Q: The target is a YopX protein domain-containing protein from Bacillaceae: MANYESRMRTSYFNVKDEDAFLNEINELELDADIEKTDHGFILLGSDFTYGSQEQLDENGDYIGEKEVSVFTIIQNHLKEGEIVLVNSIGYEKMKYLHGTSFIITPKVVLSVCAEEAVKEKAVELGLLTKDQADNLECIL

The starting minibinder is: GEEERIARFERAAAIVREEDGVSEEFLQVIRDQFKANGGSFSSFVLPNAEVLRALRLARRAFFRLR

Predicted structure:
């Protein structure tokens, strides 16, 4: 998307095998920096839900790219009981703005879209009817 | 209303399937939870993180169709 911009960042998290995690993640071309700190790993950058992995033929010649899920890699390497928070924003000028947060566990990914969730909460609290919420949108 | 949002979701799904190559299998996972949310992208619980690209693209297309 030519005009889409984003920022994404994780909380600190710990993995089962740091070298195995880094080896797998460093094979990808990512729009993210990966940092190891005293508090664990952190990824920060643009949109890194996916990275790309170069595909080569038997002669070592480039034939294409494969998209690889970064969140799946994180899930597979997380210590049992570990939870990662991911915050994400994205926009295309003023006509598309979004905020999404994720919880990643070894087993599932929870995703919450801020705009839709706040409308759902407003209906729950009686501030809007369902029909009012369904029709309330940020449009130009 | 909810019926219009479900119809708009189907238009968004068609767009991303054609333009971004999103699989119908992934779109079906999203559709089921979108409908269970009452025609909303409010929240998703996914056992497979591979679906997240499809979710992001479908949501973006849905909002662009407003």
């Amino acid at each position: 998307m030519a005009n889409y911009e984003s920022r994404m960042r994780t909380s600190y998290f710990n993995v089962k095998d740091e070298d195995a995690f880094l080896n797998e993640i460093n094979e990808l071309e990512l729009d993210a920096d990966i940092e190891k700190t005293d508090h664990g790993f952190i990824l920060l950058g643009s949109d890194f839900t996916y990275g790309s992995q170069e595909q080569l033929d038997e002669n070592g010649d480039y034939i294409g790219e494969k998209e690889v899920s970064v969140f799946t890699i994180i899930q597979n390497h997380l210590k049992e009981g570990e939870i990662v928070l991911v915050n994400s924003i994205g926009y295309e000028k003023m006509k598309y703005l979004h905020g999404t947060s994720f919880i990643i566990t070894p087993k599932v990914v929870l995703s919450v879209c801020a705009e839709e969730a706040v409308k759902e909460k407003a209906v729950e609290l009686g501030l809007l009817t369902k029909d009012q919420a369904d029709n309330l949108e940020c449009i130009l | 209303g909810e019926e219009e949002r479900i119809a708009r979701f189907e238009r968004a799904a068609a767009i991303v399937r054609e333009e971004d190559g999103v699989s119908e299998e992934f779109l079906q996972v999203i559709r089921d939870q979108f409908k269970a949310n009452g025609g909303s992208f409010s929240s998703f619980v996914l056992p497979n993180a591979e679906v997240l690209r499809a979710l992001r693209l479908a949501r973006r297309a849905f909002f662009r169709l407003r």

Every structure and binding outcome here is predicted rather than measured.

What happens when binder Arg66 is changed to Gln?

A: The mutant is less likely to bind, by the model. Arg66, at the binder's C-terminus, forms salt bridges with target Glu115 and Glu137, lies against Glu137 and Ile139, and hydrogen-bonds to the Cys138 backbone. Neutral Gln holds none of these, which probably outweighs a new backbone hydrogen bond from binder Ala49 to target Gln75. The starting design remains the current lead.

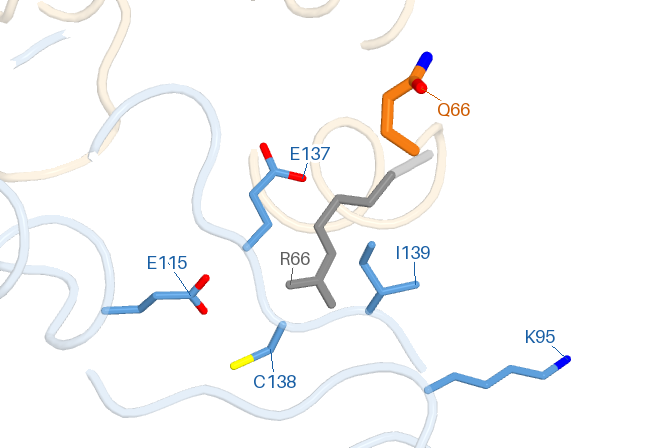
Arg66 to Gln, with the old side chain gray, the new one orange, and target residues including Glu115, Glu137 and Ile139 blue. Each close-up shows one of several predicted models, with close polar atoms joined by dashes; only those that persist from model to model count as bonds in the text.

Q: And Arg66 to Glu?

A: This too lowers the predicted likelihood of binding. The binder cannot be placed reliably, so its new contacts are unknown, but a carboxylate would plausibly be repelled by the target glutamates that pair with Arg.

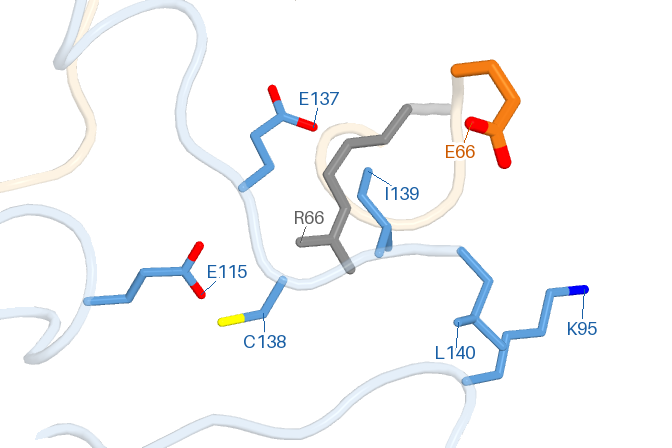
Arg66 to Glu, with target Lys95, Glu115 and Glu137.

Q: What about Arg60 to His, in the binder's third helix?

A: The model finds it about as likely to bind. Arg60 forms a salt bridge with target Glu92 and rests on Tyr96. His hydrogen-bonds to Glu92, keeps the Tyr96 contact and also reaches target Met1, apparently an even trade. The current lead keeps Arg.

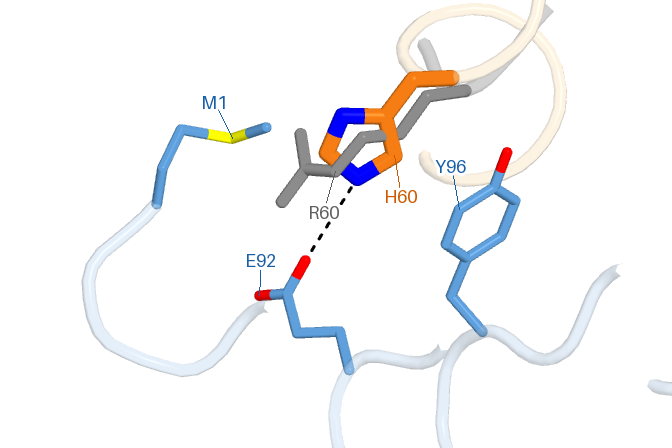
Arg60 to His, with target Met1, Glu92 and Tyr96.

Q: How do Gly1 to Ser and Phe63 to Asp fare together?

A: Binding becomes less likely, according to the model. In the current lead, the N-terminal Gly1 makes a backbone hydrogen bond to target Asn135, while Phe63 in the third helix sits against target Tyr96 and Glu116. The mutant has no dependable bound structure. Replacing a ring with an acid beside Glu116 looks unfavorable, but this pair cannot separate the substitutions.

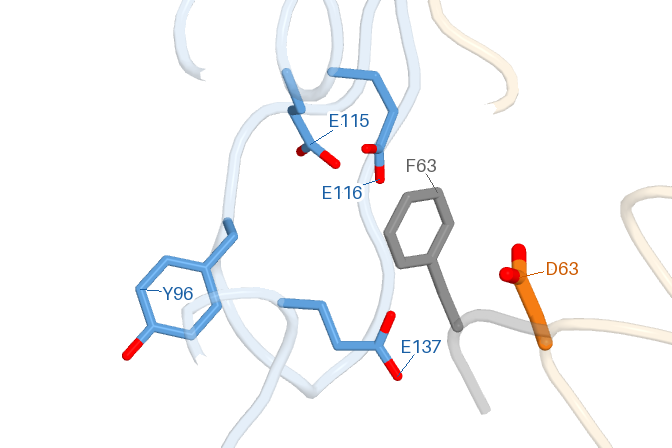
Phe63 to Asp, with target Tyr96, Glu115 and Glu116.

Q: What does Leu46 to Met do in the binder's strand?

A: It leaves the modelled chance of binding about level, and Leu stays. Either residue makes a backbone-to-backbone hydrogen bond with target Val109. Strand pairing uses main-chain atoms, which may be why a similar hydrophobic side chain is tolerated.

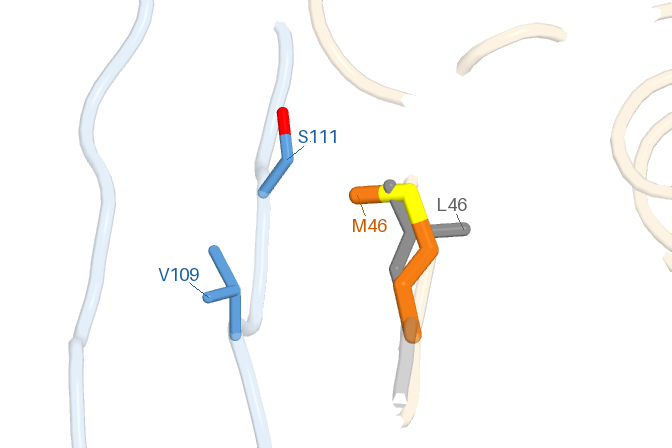
Leu46 to Met, with target Val109 and Ser111.

Q: What about Arg8 to His combined with Arg66 to Tyr?

A: By the model, this mutant is far less likely to bind. Binder Arg8, in the first helix, shares target Glu137 with Arg66 as a salt-bridge partner. No reliable complex emerges for the mutant. Neither replacement is normally positively charged, so the acidic patch presumably loses partners, though each substitution's share is unknown.

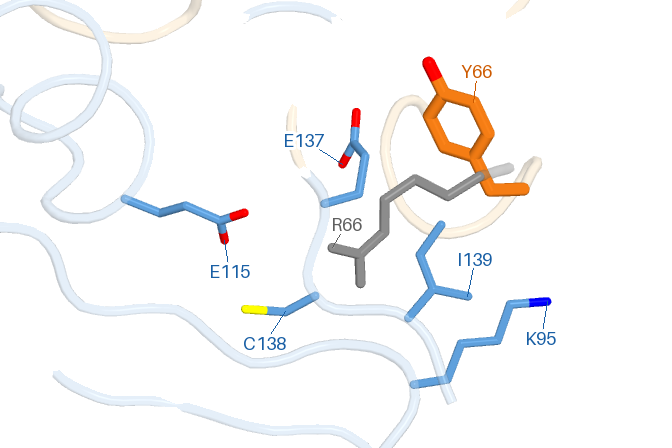
Arg66 to Tyr, with target Glu115, Glu137 and Ile139.

Q: And Glu50 to Asp, in the loop before the binder's third helix?

A: The predicted likelihood of binding hardly moves. Glu50 hydrogen-bonds to target Thr72 and, through its backbone, to target Tyr50. The shorter Asp keeps only the Thr72 bond, suggesting that the other is dispensable. The substitution is not carried forward.

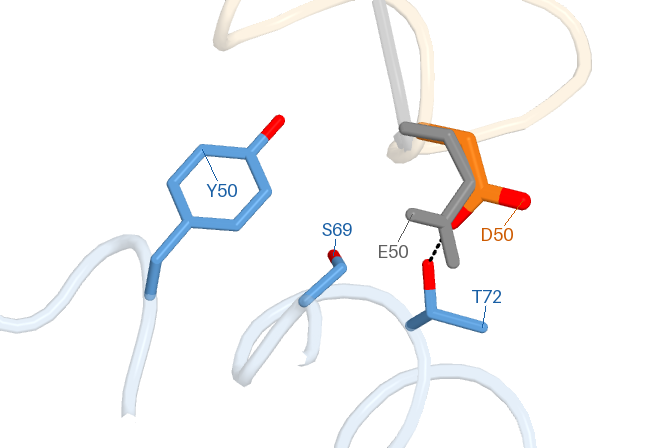
Glu50 to Asp, with target Tyr50, Ser69 and Thr72.

Q: What comes of Ser43 to Thr together with Arg56 to Gln?

A: The pair makes binding more likely in the model, and this mutant becomes the current lead. In the binder's strand, Ser43 only grazes target Ser111 and Val112; Thr also brushes Leu110 and Glu120. In the third helix, Arg56 gives up its salt bridge with target Asp47, and Gln finds no lasting partner. Binder Leu52 trades target Val109 for Thr49, and binder Glu50 loses its backbone bond to target Tyr50. Thr's preference for strands might help, but neither substitution can be credited alone.

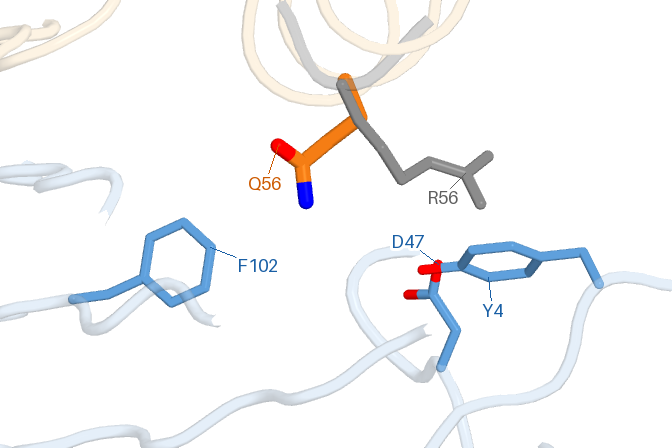
Arg56 to Gln, with target Tyr4, Asp47 and Phe102.

Q: How about Gln33 to Asn, in the binder's second helix?

A: The model rates it more likely to bind, so Asn33 joins the current lead. Neither residue has a persistent target contact. Elsewhere, binder Ala49 and Glu50 gain backbone hydrogen bonds to target Gln75 and Thr72, respectively. Binder Leu52 returns from target Thr49 to Val109, and binder Val45 leaves target Val108. Any effect seems indirect, and the contacts do not reveal its cause.

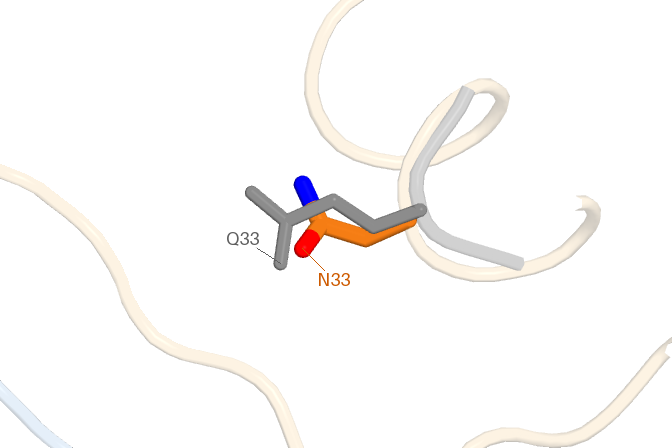
Gln33 to Asn, with no target residue near enough to be drawn.

Q: What does Arg8 to Ser do?

A: It leaves the binder less likely to bind, by the model, and is set aside. Short, neutral Ser loses the salt bridge to target Glu137 without replacing it. Binder Arg66 also lets go of target Glu115 and Ile139, and binder Gly1 of target Asn135, so Arg8 may help seat both ends of the chain.

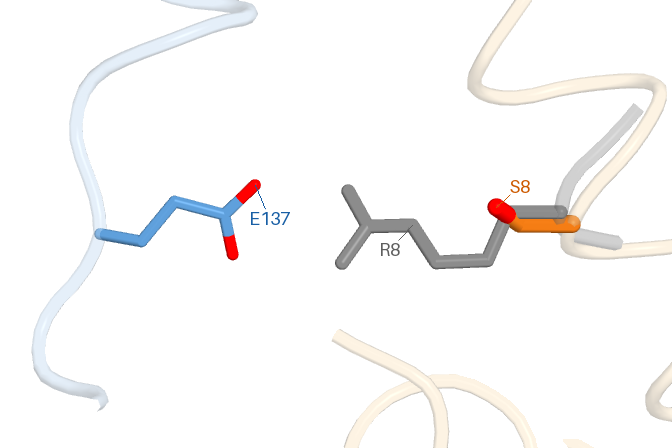
Arg8 to Ser, with target Glu137.

Q: And Arg60 to Pro?

A: Binding is predicted to be much less likely. In the current lead, Arg60 lies against target Tyr4 and Tyr96; Pro retains only Tyr96. Binder Arg53 gains packing against target Glu67, while binder Leu52 loses target Val109. Since His is tolerated here in the starting design, the likelier problem is Pro distorting the third helix, as it lacks the amide hydrogen that helical bonding needs.

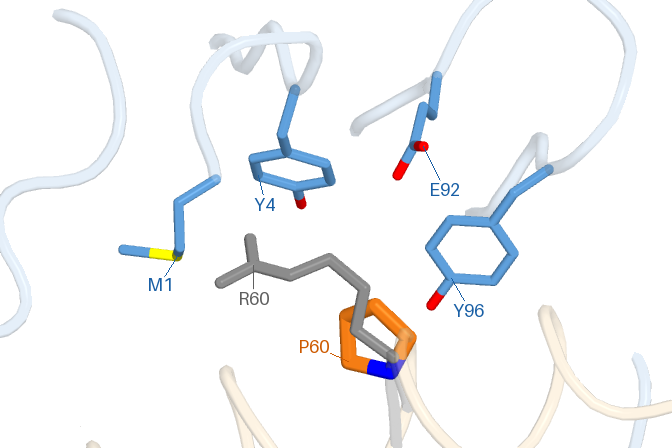
Arg60 to Pro, with target Tyr4, Glu92 and Tyr96.

Q: What about Ala49 to Gly, in the loop after the binder's strand?

A: This mutant is more likely to bind, by the model, and takes over as the current lead. Ala49 touches target Phe71 and makes a backbone hydrogen bond to Gln75, whereas Gly bonds through its backbone to target Ser69 and Thr72. Binder Pro47 picks up the Gln75 bond, binder Arg53 hydrogen-bonds to target Tyr50, and binder Val45 regains target Val108, although binder Leu52 loses target Val109. Gly's flexibility may let the loop settle into better hydrogen-bonding geometry.

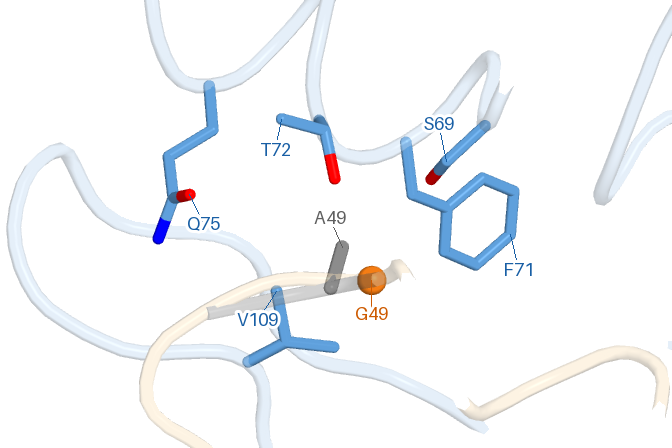
Ala49 to Gly, with target Ser69, Phe71, Thr72 and Gln75.

Q: How does Phe63 to Lys fare?

A: The modelled likelihood of binding drops sharply. Phe63 now nestles against target Tyr96, Glu115 and Glu116, and Lys keeps only Tyr96. Binder Gly1 and Glu2 also lose their links to target Asn135 and Lys130, while binder Arg5 moves away from the like-charged target Lys119. Despite the acidic neighbors, a positive charge seems no substitute for the ring's broad surface.

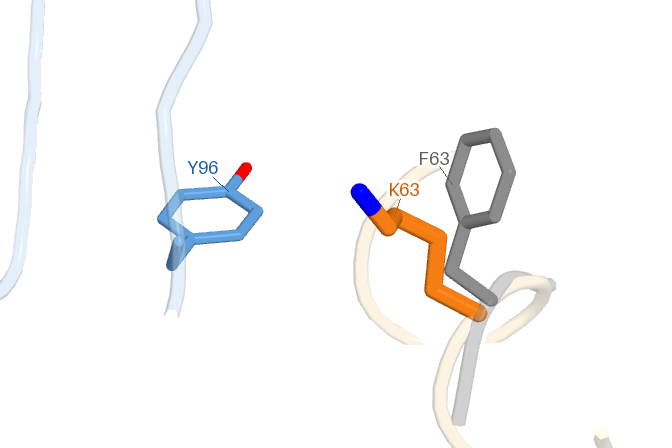
Phe63 to Lys beside target Tyr96, with the old binder overlaid on the new pose.

Q: And Phe63 to Asp by itself?

A: The model makes this one far less likely to bind as well. Asp holds none of the ring's contacts, binder Gly1 loses target Asn135, and binder Glu2 loses target Lys130 and Asp134. With either charge faring badly, lost aromatic packing is the simplest shared explanation, and Phe stays.

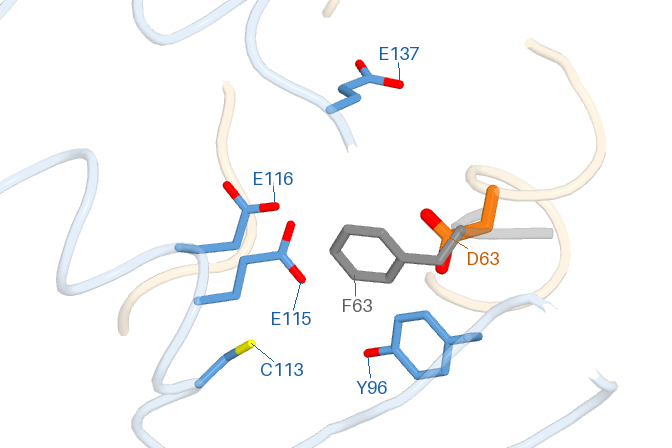
Phe63 to Asp, with target Tyr96, Cys113, Glu115 and Glu116.

Q: What happens with Leu55 to Asp, in the binder's third helix?

A: It is much less likely to bind in the prediction. Leu55 only skims target Ser111, and the mutant has no trustworthy placement, so direct contacts explain little. Leu may support the binder's own hydrophobic core, where a charge would be costly.

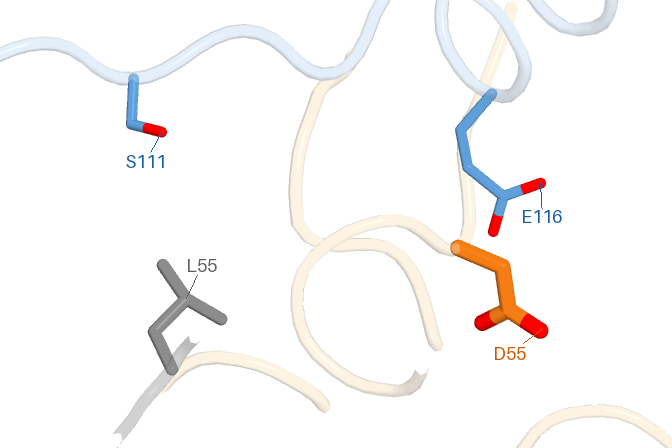
Leu55 to Asp, with the mutant overlaid on the earlier design's pose beside target Ser111 and Glu116.

Q: What about Leu52 to Ile, in the same helix?

A: By the model, binding is about equally likely. Leu52 fits against target Phe71 and Phe102. Ile keeps both and adds target Thr49 and Val109, while binder Val45 loses target Val108. This hydrophobic patch appears to accept either shape, and the current lead keeps Leu.

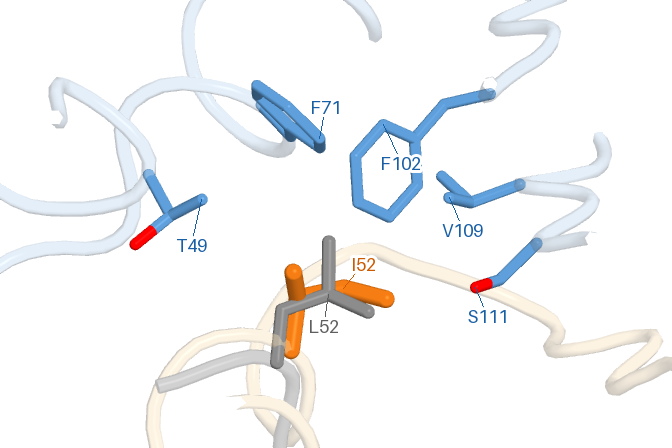
Leu52 to Ile, with target Thr49, Phe71, Phe102 and Val109.

Q: And Val45 to Met, in the binder's strand?

A: The predicted chance of binding is essentially unchanged, so Val stays. Both side chains lean on target Val108, and Met's extra length finds no further steady contact.

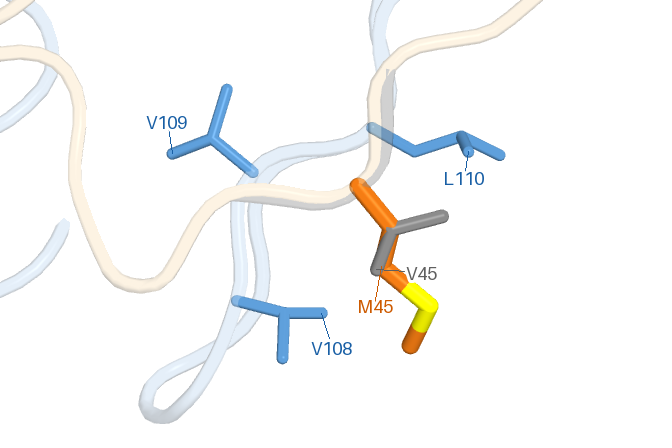
Val45 to Met, with target Val108, Val109 and Leu110.

Q: Which design comes out best overall?

A: The one carrying Gln33 to Asn, Ser43 to Thr, Ala49 to Gly and Arg56 to Gln. The model finds it far more likely to bind than the start and is confident of its interface, where binder Gln56 now touches and hydrogen-bonds to target Thr49. Its sequence is: GEEERIARFERAAAIVREEDGVSEEFLQVIRDNFKANGGSFSTFVLPNGEVLRALQLARRAFFRLR

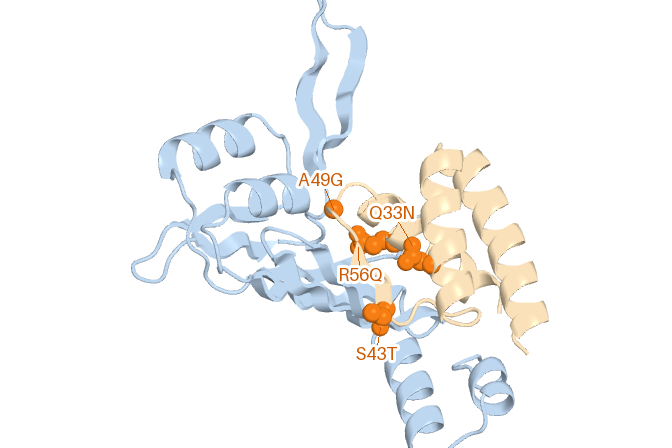
The whole final complex, with the target pale blue, the binder pale orange and the side chains that differ from the start as orange spheres.

Q: What does this target want from a binder?

A: The predictions favor positive side chains facing target Glu115, Glu116 and Glu137, supplied by binder Arg5, Arg8 and Arg66, though Arg5 is untested. Beside them, they favor Phe at binder position 63, against target Tyr96, Glu115 and Glu116.

Binder Ser42, Phe44 and Leu46 pair their backbones with target Cys113, Ser111 and Val109, and Met is tolerated at binder positions 45 and 46. Leu or Ile at binder position 52 suits target Phe71 and Phe102, while Gly at binder position 49 suits the loop facing target Ser69 and Thr72. Binder Asn33 and the combination of Thr43 and Gln56 are also favored, for less clear reasons.

The binder changes that the predictions disfavor are removing the positive charge at 8 or 66, replacing Phe63 with a charged residue, putting Pro at 60 in the third helix, and putting Asp at 55, even though that position scarcely meets the target.